# Shaping a minibinder against catechol-2,3-dioxygenase

A protein surface that mixes greasy and polar groups poses a double problem: a binder must cover the hydrocarbon closely while replacing the hydrogen bonds that polar atoms lose when water leaves. The target here, a catechol-2,3-dioxygenase from Inhella, offers such a mixture across its helices and loops. Every structure and outcome below is a computed prediction, and none comes from an assay.

The target sequence, possibly one domain of the enzyme, is: MTALPRFQAIDHLHVHVQNRAAATAWYAQALGLQIVQELAHWAEAPGGPLTLSDPAGVLHLALFERPGAGRLSTVALRVDAAGFSAWRRHLGALLGRMPKLSDHGESLSFYFNDPDGNSFEITCFEPAARAELD

The starting 71-residue minibinder is: MSERERLIEALREEFRRARERGEIPDPAVQKEFIAKAQEIRRKLGGGNMWPAMLEDKLYLIFRNGPVYILD

Predicted complex (target, then binder):
């Protein structure tokens, strides 16, 4: 029993970048993120964010041009086993180095940063992902 | 001019000429320019630059460094 109201979702994450257009290009290529067109006008205001989302609406990033500001603590994105393998190959090619695997027992993960040092984790709790350890 | 700047300026000129010929919107041409940028990354020692295409502009994004925009 809870007395507190419920959250509906994590709405978005603040991401500080050196160049917002470059970051938009990078996130489109790296993570398939797209500008959320109905919110694009926010970026026209001084200090306003440019909001990106994946096609399914699971991940929302609010990009702010703030060189030298704090970076994201690692954000973990859960995927299924087929997705884990596919993301690792894709990001390995993009980054120029295959991401190292981290075996947490119950899950398997790998990590990467965007060009500004914002940290991400791809994680999978399905045992089939463990085939990547071979 | 540094080796990095020389390579990027040569690519910028090549990109400009392709744009003048109307070729940049073609996905195959965009892929070729991505490959050319990846070759520059390799010549520079690898690992610290990521090329990306957005809205027919080529971004060369250096880790914790400058962003070059070819348009």
């Amino acid at each position: 029993m809870t007395a507190l109201p419920r959250f509906q979702a994590i709405d978005h994450l603040h991401v500080h970048v050196q160049n917002r257009a470059a970051a938009t290009a990078w996130y489109a290529q790296a993570l398939g993120l797209q500008i959320v067109q109905e919110l694009a006008h926010w970026a026209e205001a001084p200090g306003g964010p440019l909001t990106l989302s994946d096609p399914a609406g699971v991940l929302h990033l609010a990009l702010f041009e703030r060189p030298g500001a704090g970076r994201l603590s690692t954000v973990a994105l859960r995927v299924d086993a087929a997705g884990f393998s596919a993301w690792r190959r894709h990001l390995g090619a993009l980054l120029g180095r295959m991401p190292k695997l981290s075996d947490h027992g119950e899950s398997l993960s790998f990590y990467f940063n965007d060009p500004d040092g914002n940290s991400f984790e791809i994680t999978c709790f399905e045992p089939a992902a463990r085939a990547e350890l071979d | 001019m540094s080796e990095r700047e020389r390579l990027i300026e040569a690519l910028r000129e090549e990109f400009r000429r392709a744009r003048e010929r109307g070729e940049i919107p073609d996905p195959a041409v965009q892929k070729e320019f991505i490959a050319k940028a990846q070759e520059i990354r390799r010549k520079l020692g690898g690992g610290n630059m990521w090329p990306a295409m957005l809205e027919d502009k080529l971004y060369l994004i250096f880790r914790n460094g400058p962003v070059y925009i070819l348009d």

This design has no reliably modelled position on the target. Each step makes one swap in the running best and is compared with it.

## Step 1: P51Q

The predicted change in binding for P51Q is a decrease. Glutamine replaces a rigid proline in the binder's first strand. Neither version docks convincingly, so contacts cannot explain the loss, and the starting design stays.

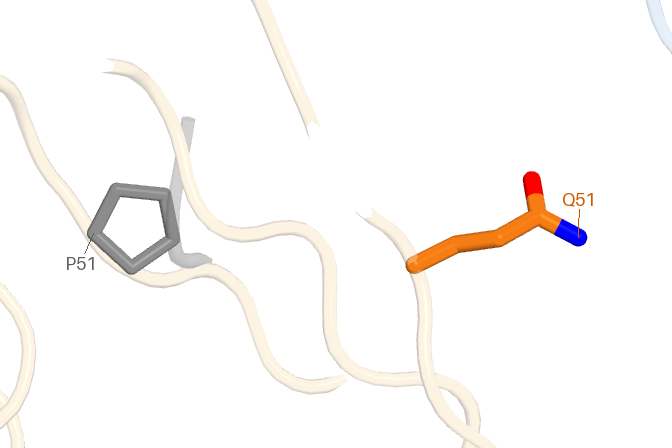
P51Q with the old binder overlaid on the new pose, in the close-up colours of gray for the old side chain, orange for the new and blue for target residues, none of which is near enough here. Only one of the repeated predictions is pictured each time, with dashes for its possible hydrogen bonds; a bond that most other predictions lack is treated as absent in the text.

## Step 2: E39D

For engagement of the target, E39D is predicted to make little difference. The swap shortens an acidic side chain in the binder's second helix. Glu39 had no reliable pose to judge from, and Asp39 finds no consistent partner. The starting design remains the running best.

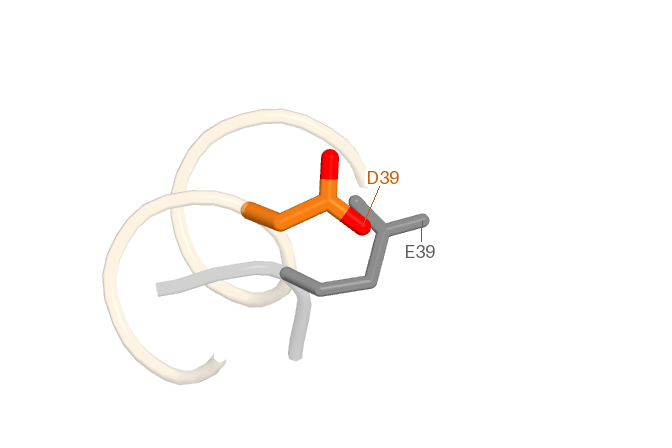
E39D, with no target residue near enough to draw.

## Step 3: K31M

In the K31M variant, the binder's predicted hold on the target is far stronger. With lysine at this second-helix position there was no dependable pose; now Met31 rests against the target's Ala93. Methionine keeps much of lysine's reach without its charge, which probably suits a methyl group as a neighbour. The swap is carried forward.

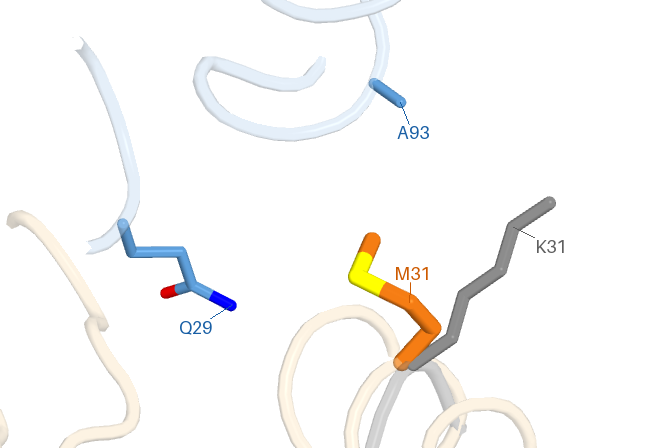
K31M beside target Gln29 and Ala93, with the old binder overlaid on the new pose.

## Step 4: M53F

Predicted binding increases with M53F. In the first strand, Phe53 keeps the backbone hydrogen bond that Met53 made to target Gln29, while the binder's Ala52 loses contact with target Ala25. These contacts do not explain the gain, though an aromatic residue may steady the strand. The running best now carries K31M and M53F.

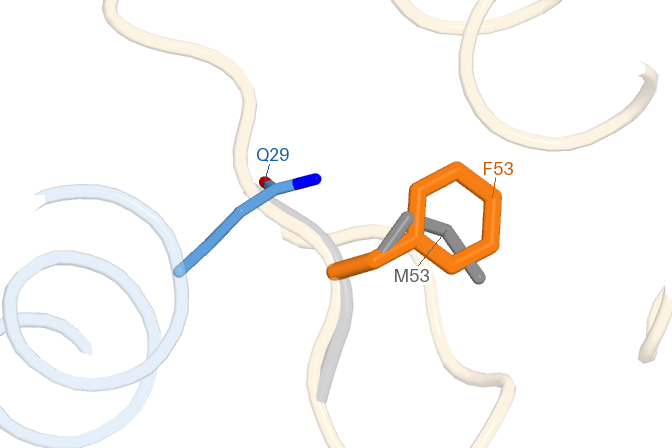
M53F beside target Gln29.

## Step 5: R41M

The predicted outcome of R41M is a large loss. Arg41, in the second helix, hydrogen-bonds to the backbone of target Leu95. Methionine has nothing like arginine's guanidinium group to donate such a bond, which may be why the pose becomes unreliable. Arg41 stays.

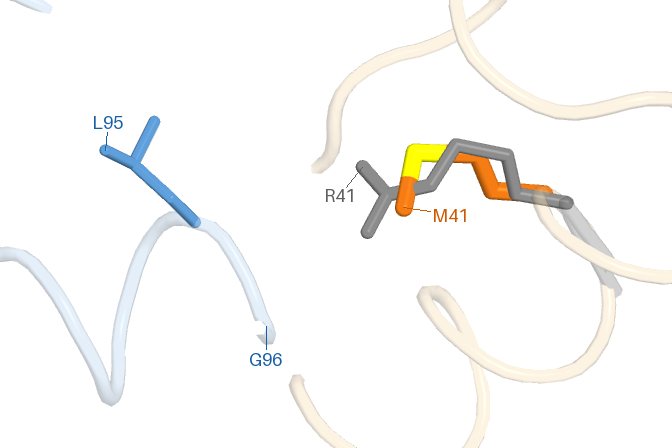
R41M near target Leu95 and Gly96, overlaid on the earlier pose.

## Step 6: A52Q

In the A52Q variant, the modelled hold is far weaker. The binder's Ala52, in the first strand, sets its methyl group against target Trp26. With Gln52 no convincing pose emerges, suggesting that a long polar side chain cannot fit there. The swap is dropped.

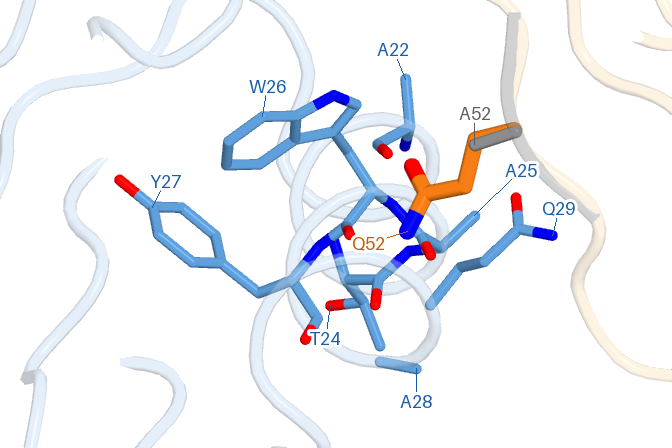
A52Q near target Ala25, Trp26 and Gln29, overlaid on the earlier pose.

## Step 7: V67I

For V67I, predicted binding decreases. Valine and isoleucine at this third-strand position both lie against target Asn19 and Ala22. However, the binder's Asn64 loses its side-chain hydrogen bond to target Gln18, while its Phe62 gains a backbone bond to that residue. The extra carbon may nudge the neighbouring loop into a poorer arrangement. Val67 is retained.

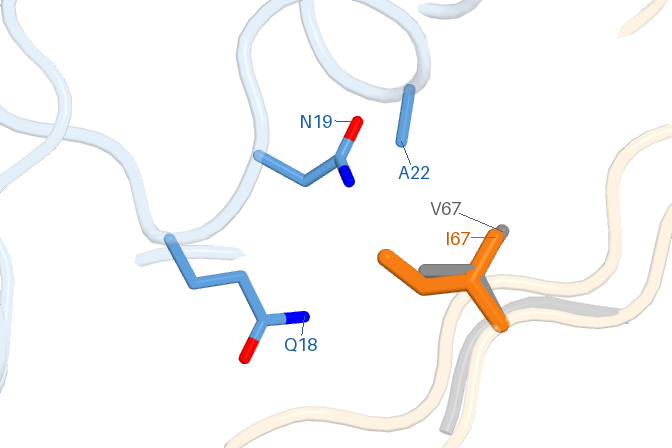
V67I beside target Gln18, Asn19 and Ala22.

## Step 8: Q38M

Q38M brings a large predicted loss of engagement. From the second helix, Gln38 hydrogen-bonds to the backbone of target Ala93 and Leu94 and touches Gly96. Met38 merely leans on Leu94, and the binder's Met31 and Arg41 lose their partners, as does the backbone of Asn64. New contacts from Ala52 and Tyr59 to target Ala25 and Ala21 do not compensate. The amide seems to anchor the helix, and Gln38 stays.

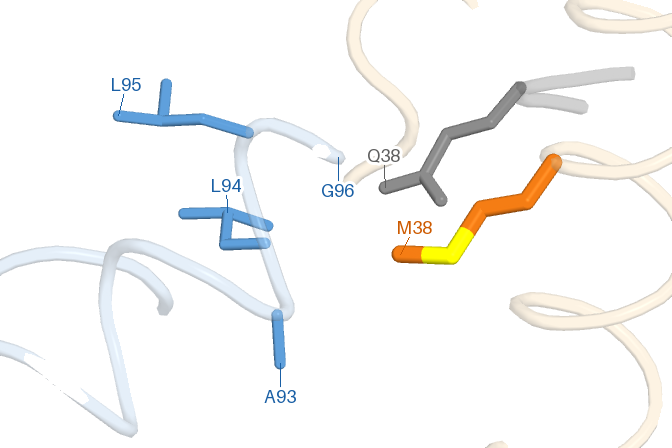
Q38M beside target Ala93, Leu94, Leu95 and Gly96.

## Step 9: A52V

With A52V, the binder's predicted grip is much weaker. Alanine's contact with target Trp26 gives way to an uncertain pose. Valine is nonpolar and only modestly larger, so size looks a better explanation than polarity at this position. The running best is unchanged.

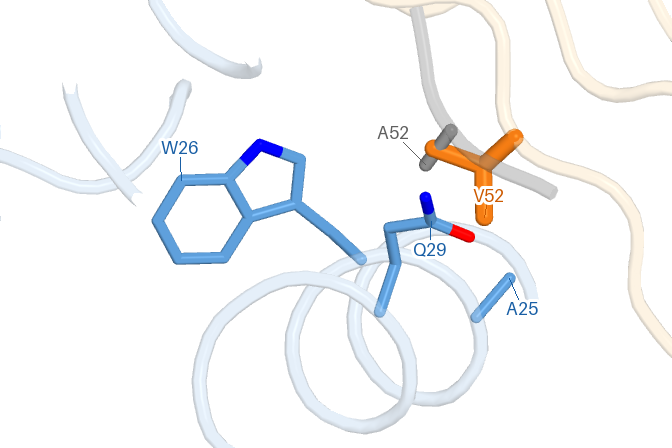
A52V beside target Ala25, Trp26 and Gln29.

## Step 10: A52R

The computed change in binding for A52R is a steep decrease. Arginine puts a long, charged chain where a methyl group met target Trp26, and docking again becomes unreliable. Although arginine can stack on aromatic rings, this spot apparently leaves no room. Ala52 stays.

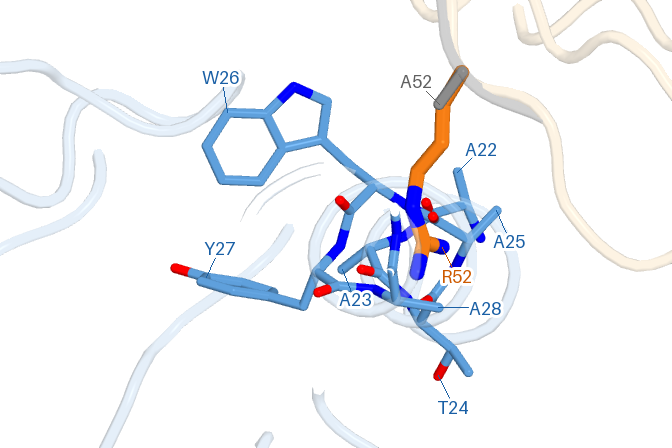
A52R near target Ala25, Trp26 and Gln29, overlaid on the earlier pose.

## Step 11: I61L

The modelled result of I61L is a large loss of engagement. Ile61, in the second strand, sits against target Ala22 and Pro115, whereas the leucine variant has no trustworthy pose. The residues are isomers, so branching probably matters: isoleucine branches nearer the backbone, which favors strands and changes its packing shape. Ile61 is kept.

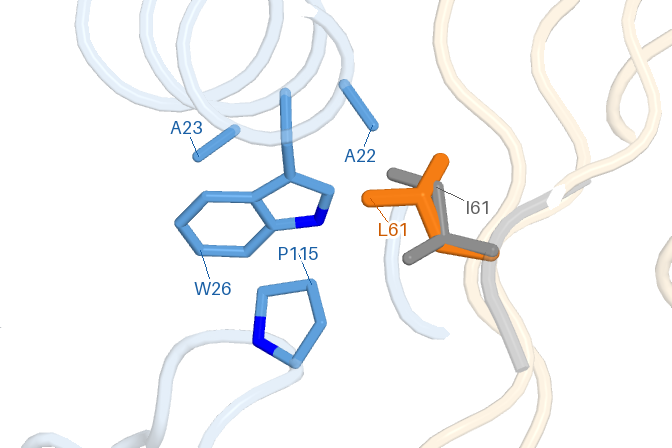
I61L beside target Ala22, Trp26 and Pro115.

## Step 12: R63Q

In the R63Q variant, the predicted hold is far weaker. Arg63, in a binder loop, only brushes target Gln18, Ala69, Pro115, Asp116 and Gly117, yet Gln63 leaves the pose uncertain. Such light contacts do not account for the loss, although attraction to the nearby Asp116 might contribute. Arg63 stays.

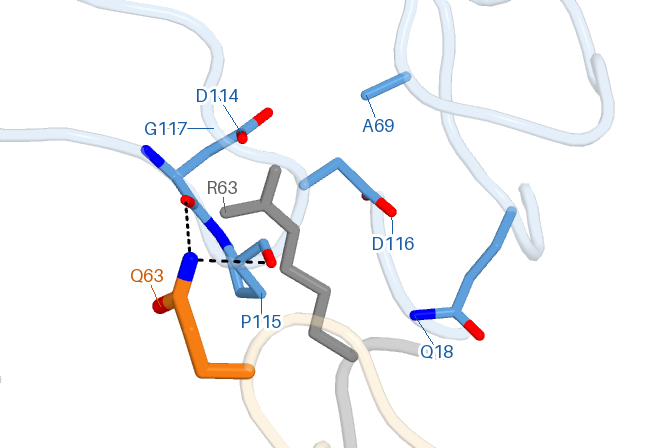
R63Q near target Gln18, Asp114, Pro115 and Asp116.

## Step 13: I34E

Predicted binding falls sharply with I34E. Ile34, in the second helix, presses against target Leu94, but Glu34 has no lasting contact. The binder shifts: its Trp50 takes up with target Leu94 and Leu95, while Met31 leaves Ala93 and Gln38 loses its hydrogen bonds. A carboxylate is presumably a poor cover for leucine. The swap is discarded.

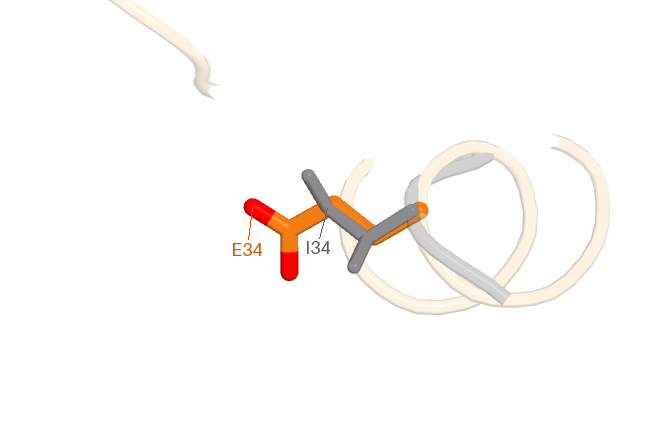
I34E with the old binder overlaid on the new pose and no target residue near enough to draw.

## Step 14: Q38E

For Q38E, the predicted outcome is a large loss. Glutamate has nearly the shape of Gln38, which bonds to the backbone of target Ala93 and Leu94, yet it gives no reliable pose. Like methionine, it lacks the amide NH2, suggesting that the position needs a donor for backbone carbonyls. Gln38 remains.

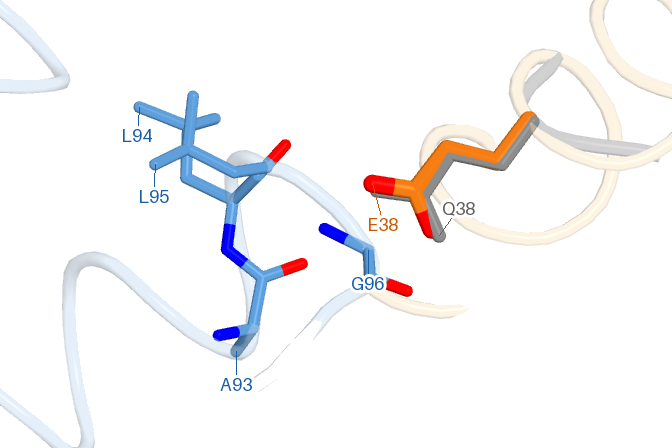
Q38E near target Ala93, Leu94, Leu95 and Gly96, overlaid on the earlier pose.

## Step 15: I34L

The I34L variant is expected to hold the target far more weakly. Leu34 meets target Gln29 instead of Leu94. The binder's Pro51, Ala52 and Tyr59 gain contacts with target Gln29, Ala25 and Ala21, respectively, but Met31 loses Ala93 and Asn64 loses its bonds to Gln18. Since both leucine and glutamate fall short, the position seems to need isoleucine's shape as well as its nonpolar character. Ile34 stays.

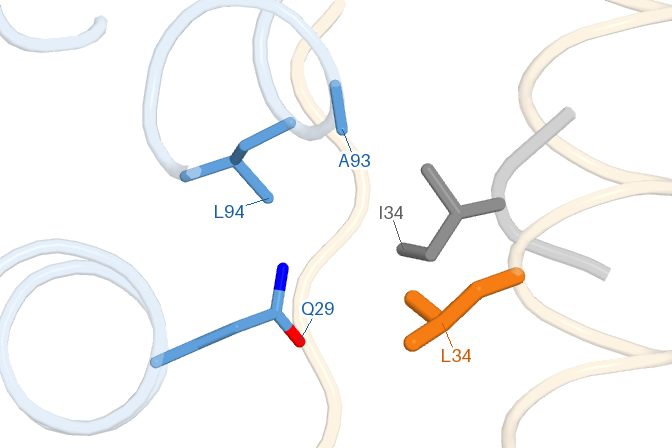
I34L beside target Gln29, Ala93 and Leu94.

## Step 16: F53P

The predicted change in binding for F53P is a large decrease. Pro53 only grazes target Ala25 and Gln29, losing the backbone hydrogen bond available to both methionine and phenylalanine. Proline lacks a backbone NH and distorts strands, a likely cause. The binder's Trp50, Ala52 and Tyr59 pick up packing, but Met31 loses its contact and Gln38 its hydrogen bonds. Phe53 is retained.

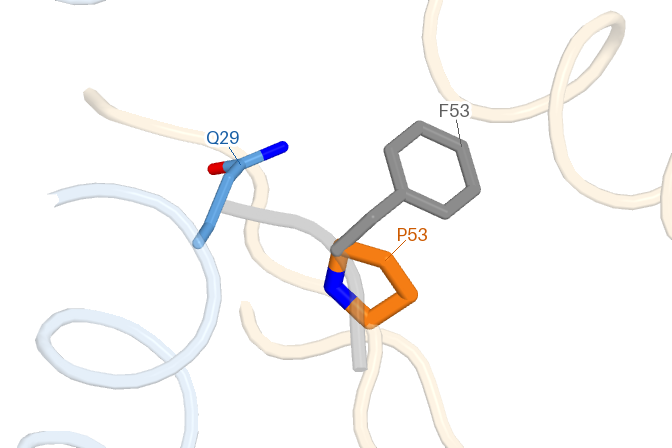
F53P beside target Gln29.

## Step 17: M31A

M31A is predicted to cost a great deal of engagement. Met31 reaches target Ala93, while the alanine variant has no dependable pose. With lysine also faring poorly, the position appears to need length together with a nonpolar side chain. Met31 stays.

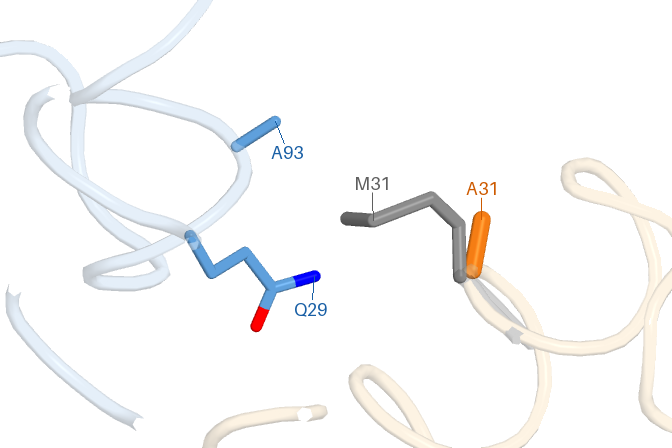
M31A near target Gln29 and Ala93, overlaid on the earlier pose.

## What the target wants from a binder

The overall best is the design from step 4, carrying K31M and M53F. It has a confidently modelled interface and is predicted to bind far better than the start.

Its sequence is: MSERERLIEALREEFRRARERGEIPDPAVQMEFIAKAQEIRRKLGGGNMWPAFLEDKLYLIFRNGPVYILD

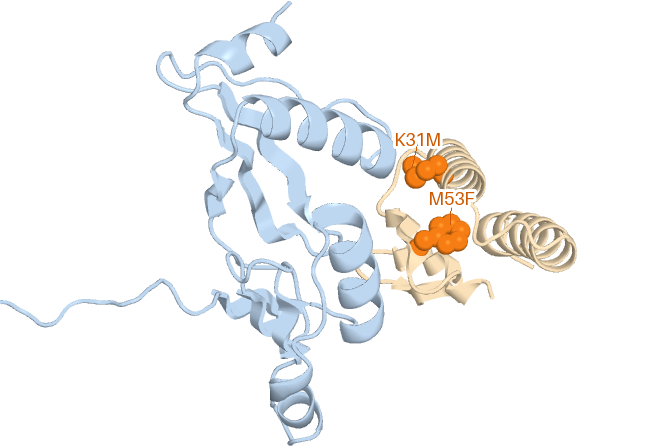
The final complex, with the target pale blue, the binder pale orange and the side chains changed from the start as orange spheres.

Along the target's stretch from Ala93 to Gly96, the predictions favor a binder helix that combines packing with hydrogen-bond donors. Long, nonpolar Met31 reaches Ala93, and branched Ile34 covers Leu94. The amide of Gln38 and the guanidinium of Arg41 bond to the target's backbone.

Around the target helix containing Trp26, they favor closely fitted strands. Binder position 52 needs to be as small as alanine, and position 53 needs a backbone that can bond to target Gln29, with phenylalanine the best residue tried. Ile61 suits target Ala22 and Pro115, Val67 suits Asn19 and Ala22, and the loop does better with Arg63 than with glutamine.

Other binder residues complete the interface, though no swap tests them. Trp50 lies against target Trp26 and Pro115, Leu54 against Thr24 and Ala25, and Tyr59 against Ala22 and Ala25, while Asn64 hydrogen-bonds to Gln18.

The predictions weigh against lysine or alanine at binder position 31, acids at 34 or 38, lost donors at 38 or 41, bulk at 52 and proline at 53. Even leucine for isoleucine, at 34 or 61, is costly in the models, which suggests that this surface distinguishes side chains by exact shape as well as by chemistry.